# Substitutions in a minibinder against a bacterial tautomerase domain

The surface this binder covers consists of a β-strand near the target's N-terminus, the helices flanking it and neighbouring loops. The target is a bacterial 4-oxalocrotonate tautomerase domain-containing protein, and the binder is a 71-residue minibinder with two strands and a helix.

Target sequence: MPHISIKHFPVYLSQEDKDTLSLELIKVVKKMFNCKEDVISISLEPIEKDKWNEKVYSPEIKFKKNFLIKSPNY

Starting binder sequence: GSKKRKREPLFFNIKLTFDDGGEFYELIHEIVLEAPVPPSPAEVIRAIKAGVEKQLEVVQARLEAREAAAQ

All structures and binding outcomes here are computed, and none is measured. Each candidate is compared with the parent sequence, meaning the best design so far. Substitutions are always in the binder.

## Candidate 1

Problem: Binder helix residue Q60 rests against target M32. Could Q60K boost binding?

Solution: No, predicted binding stays level. Lysine also reaches M32, suggesting that either side chain's hydrocarbon stem can supply this contact.

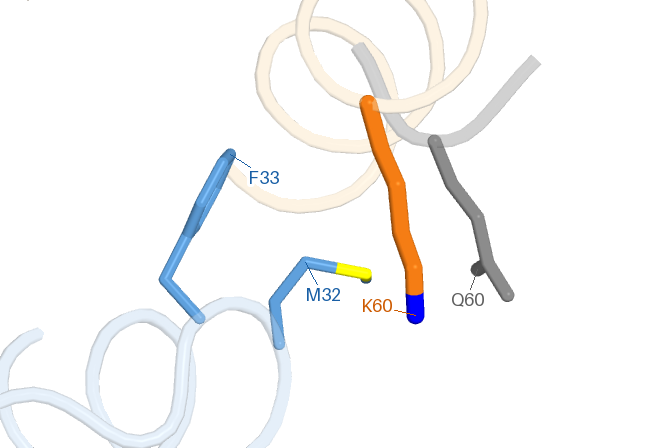
Q60K beside target M32 and F33, with the old side chain gray, the new one orange and target residues blue. Dashes in these pictures mark polar contacts in a single prediction; some don't hold up in repeat predictions, and the text doesn't count them.

## Candidate 2

Problem: F18, on the binder's first strand, contacts target P2 and F33. Does F18V represent an improvement?

Solution: No, modelled binding is neither better nor worse. Valine keeps both contacts, so a smaller hydrophobic group appears sufficient.

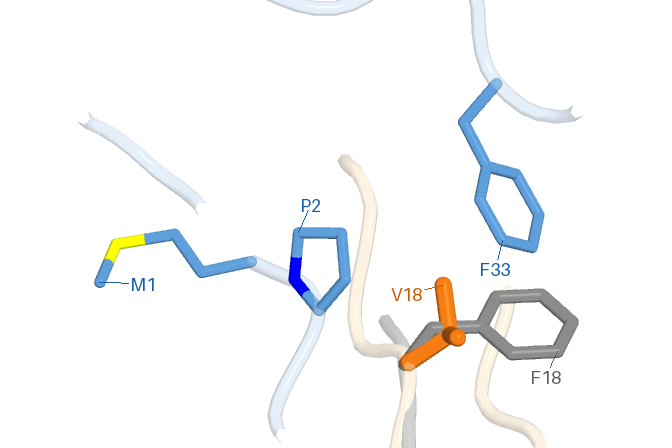
F18V beside target M1, P2 and F33.

## Candidate 3

Problem: F12, on the same binder strand, lies against target H8. Would F12S count as affinity maturation?

Solution: No, predicted affinity erodes sharply. Serine only grazes target K7, H8 and W52, and binder K15 loses its packing against target E60. The ring probably provides bulk that a small polar group cannot replace.

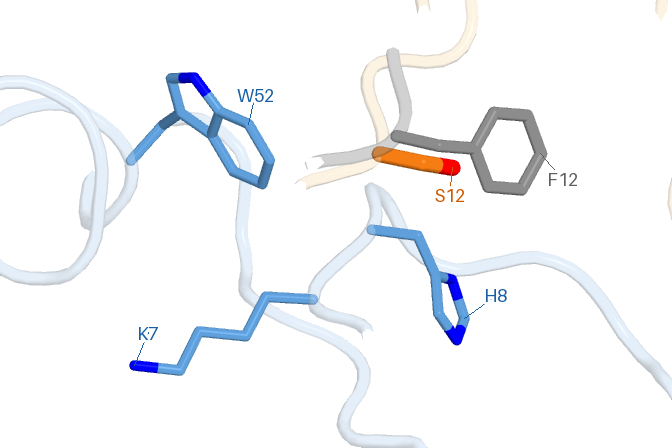
F12S beside target K7, H8 and W52.

## Candidate 4

Problem: E23, on the binder's second strand, has no persistent target contact. Is E23K predicted to bind more strongly?

Solution: No, it appears comparable. Lysine finds no lasting partner either, which may explain why charge reversal is tolerated.

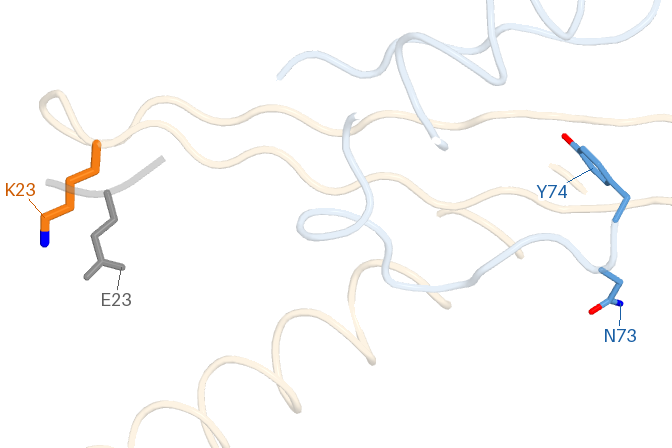
E23K with target N73 and Y74.

## Candidate 5

Problem: Binder loop residue P39 touches target V11. How does P39S affect the thermodynamic favourability of binding?

Solution: It is predicted to be essentially unaffected. Serine hardly reaches V11, suggesting that this contact contributes little.

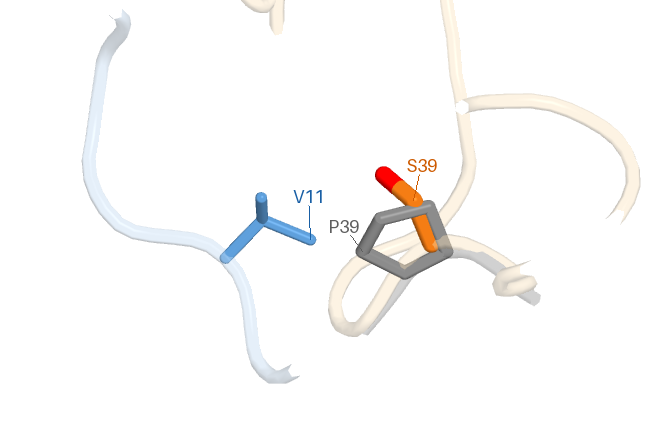
P39S beside target V11.

## Candidate 6

Problem: L10, on the binder's first strand, leans on target V11. Could L10M strengthen binding?

Solution: No, binding is expected to stay level. Methionine spans target F9 and V11, and binder P41 meets target L13, but the added contacts bring no clear benefit.

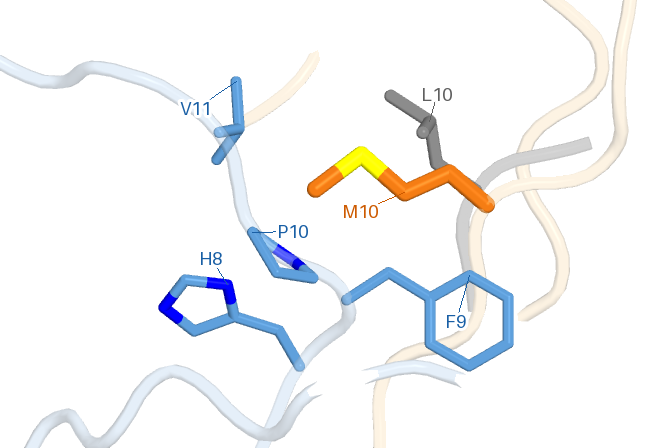
L10M beside target H8, F9, P10 and V11.

## Candidate 7

Problem: E26, on the binder's second strand, lies against target K64 in a salt bridge, near the like-charged target E60. Does E26W improve binding?

Solution: No, the prediction is a regression. Tryptophan loses the bridge and merely brushes target F67 and I69. Packing also disappears between binder N13 and target W52, and between binder K15 and target E60. The bulky ring may unsettle this polar region.

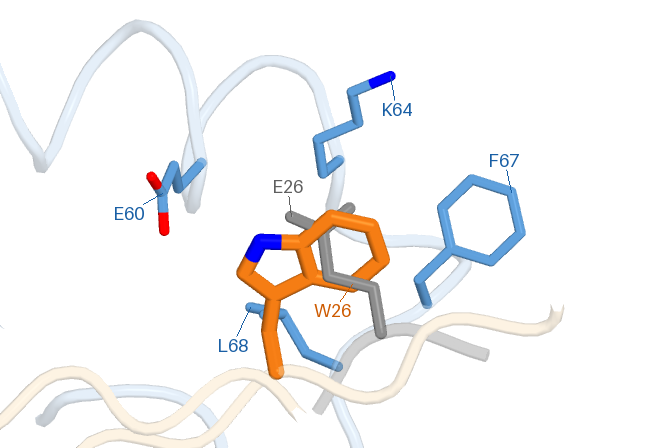
E26W with target E60, K64, F67 and L68, the old binder overlaid on the new pose.

## Candidate 8

Problem: E8, on the binder's first strand, grazes target K49. Would E8K mature affinity?

Solution: No, computed affinity stays flat. The new lysine makes no stable contact, and there is probably little to lose here.

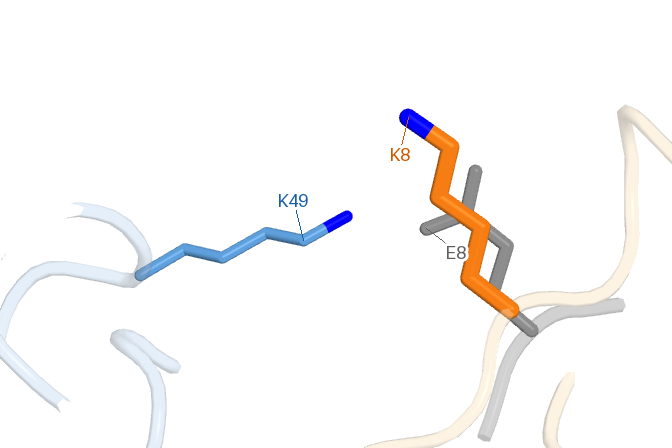
E8K with target K49.

## Candidate 9

Problem: Binder helix residue L63 has no lasting target contact. Is L63R predicted to bind more strongly?

Solution: Yes, modelled binding is stronger, and this becomes the parent sequence. Arginine donates a hydrogen bond to the backbone of target M32. That plausibly outweighs losing the backbone bond from binder D19 to target M1 and the contact from binder E53 to target V28.

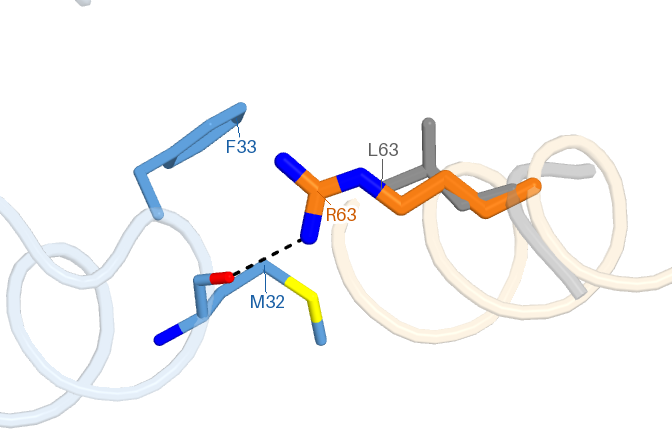
L63R beside target M32 and F33.

## Candidate 10

Problem: Binder Q60 still touches target M32. How does Q60W affect the favourability of binding?

Solution: The prediction is about unchanged. Tryptophan keeps the contact, and binder E53 regains target V28. As with lysine, position 60 finds no additional partner, so its identity seems to matter little.

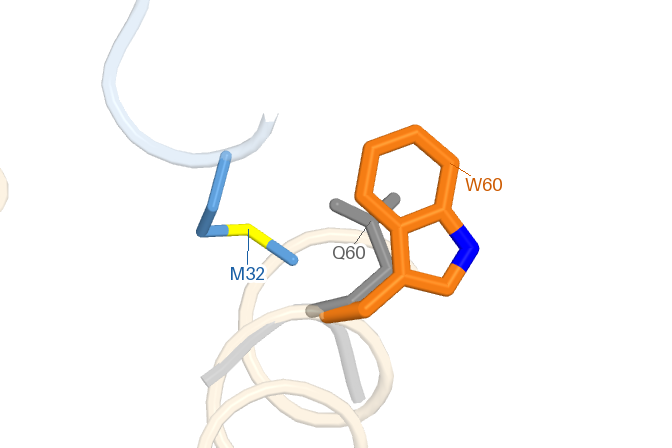
Q60W beside target M32.

## Candidate 11

Problem: Binder helix residue V59 sits against target M32 and F33. Could V59W boost binding?

Solution: No, predicted binding holds level. Tryptophan retains both partners, and binder K49 and E53 reach target V28, but binder R63 loses its hydrogen bond and L56 leaves V28. Gains and losses may cancel.

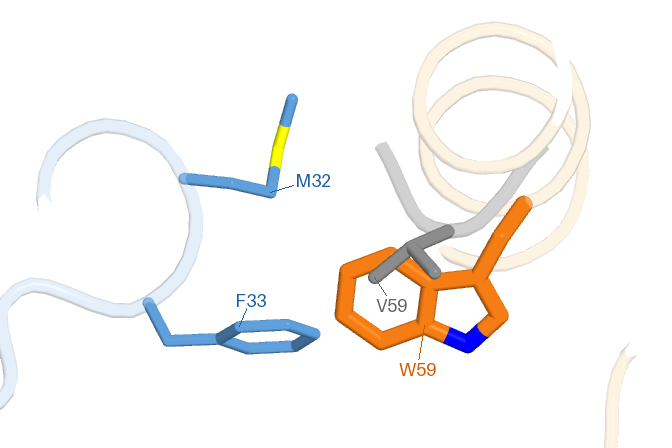
V59W beside target M32 and F33.

## Candidate 12

Problem: In the parent sequence, strand residue F18 now contacts only target F33. Does F18Y represent an improvement?

Solution: Yes, predicted binding improves, and F18Y is carried forward. Tyrosine keeps F33. Binder K15 escapes the like charge of target K64, although binder E26 loses its salt bridge and binder I48 leaves target L25. These contacts do not clearly explain the gain.

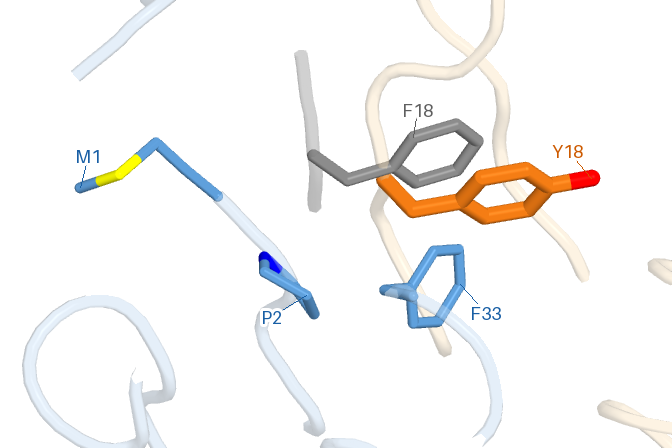
F18Y beside target M1, P2 and F33.

## Candidate 13

Problem: V44, early in the binder's helix, nestles against target V11 and L13. Would V44Y mature affinity?

Solution: No, computed affinity erodes. Tyrosine keeps both partners, adds target H8 and hydrogen-bonds to the backbone of target F9. The contacts alone do not explain the decline, though the larger ring may crowd the site.

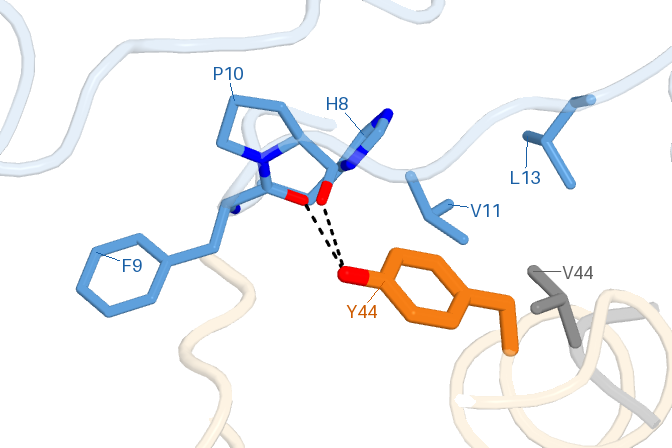
V44Y beside target H8, F9, P10, V11 and L13.

## Candidate 14

Problem: Binder helix residue L56 covers target V28, M32 and F33. Is L56A predicted to bind more strongly?

Solution: No, modelled binding is weaker. Alanine reaches only M32, which binder Q60 no longer touches. Binder L16 gains target M32 and F33, and binder Y18 gains target P2, but the methyl group probably leaves this hydrophobic patch underfilled.

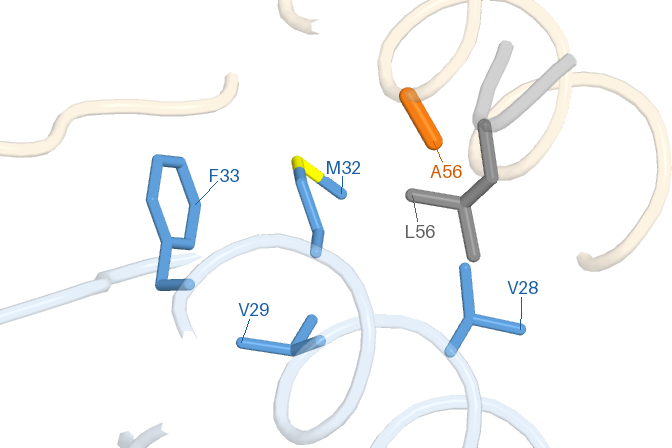
L56A beside target V28, V29, M32 and F33.

## Candidate 15

Problem: D20, on the binder's first strand, makes no consistent target contact. How does D20E affect the favourability of binding?

Solution: It is predicted to go up, and D20E joins the parent sequence. Glutamate carries the same charge on a longer arm and just brushes target F33. Reach may help, but so faint a contact leaves the cause uncertain.

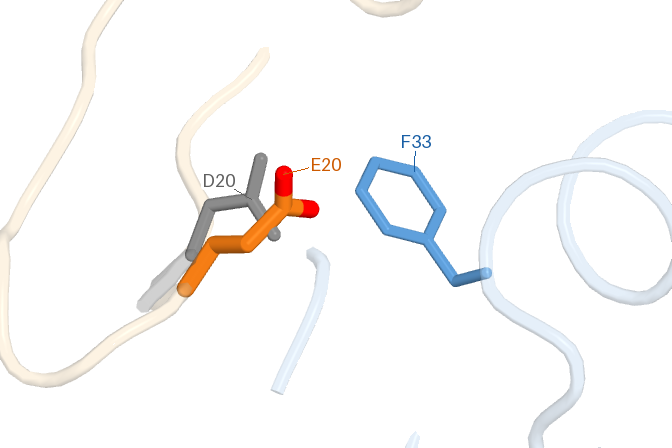
D20E with target F33, the old binder overlaid on the new pose.

## Candidate 16

Problem: Binder strand residue F11 pairs its backbone with target F9 and sits among target F9, W52 and Y74. Could F11H tighten binding?

Solution: No, expected binding stays level. Histidine loses Y74 but preserves the rest, suggesting that another flat ring serves adequately.

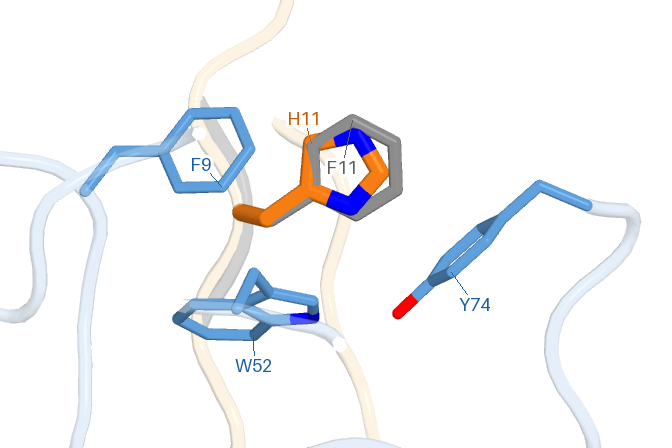
F11H beside target F9, W52 and Y74.

## Candidate 17

Problem: E30, on the binder's second strand, touches and hydrogen-bonds to target Y74. Does E30P improve binding?

Solution: Yes, it is a predicted improvement and is kept. Proline exchanges Y74 for target I61, L68 and P72. Binder N13 also gains target I61, while binder V44 loses target L13. The compact nonpolar ring probably suits this hydrophobic patch better than a carboxylate does.

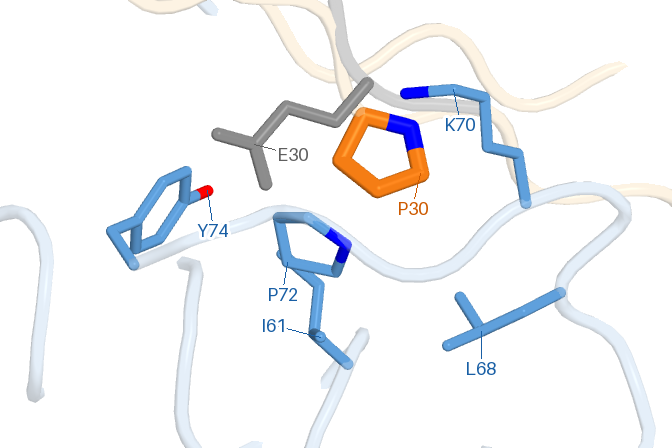
E30P beside target I61, L68, K70, P72 and Y74.

## Candidate 18

Problem: Binder E26 now touches target F67, forms a salt bridge with target K64 and lies near target E60. Would E26R mature affinity?

Solution: No, predicted affinity stays flat. Arginine keeps F67, and binder L56 regains target F33. Losing attraction to K64 may offset relief from repulsion by E60. Although the parent sequences differ, this suggests that the E26W penalty involves more than a lost salt bridge.

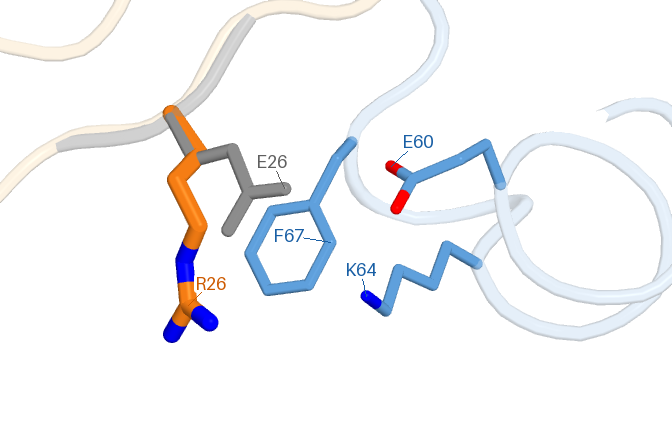
E26R beside target E60, K64 and F67.

## What the target asks of a binder

The best design is F18Y+D20E+E30P+L63R, with far better predicted binding than the start.

Final binder sequence: GSKKRKREPLFFNIKLTYDEGGEFYELIHPIVLEAPVPPSPAEVIRAIKAGVEKQLEVVQARREAREAAAQ

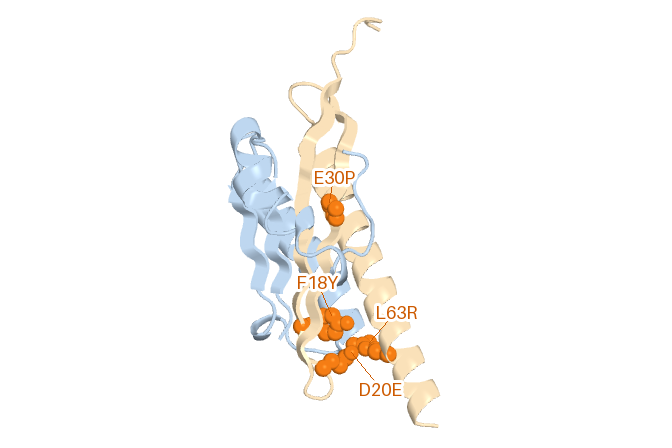
The final complex, with the target pale blue, the binder pale orange and side chains that differ from the start as orange spheres.

The predictions favor a first strand that extends the target's sheet, with binder F11, N13, K15 and T17 pairing through their backbones with target F9, K7, S5 and H3. On the second strand, binder I28 makes backbone bonds to target F67 and I69. Hydrophobic binder residues I45, I48, V52, L56 and V59 cover the target helix through L21, L25, V28, M32 and F33.

Around this core, they favor binder tyrosine at 18 and glutamate at 20 near target F33, proline at 30 against a nonpolar patch, and arginine at 63 to reach the target's backbone. They disfavor shrinking binder F12 to serine or L56 to alanine, and introducing tryptophan at 26 or tyrosine at 44. Side chains that fit the available space appear to matter more than simply adding contacts.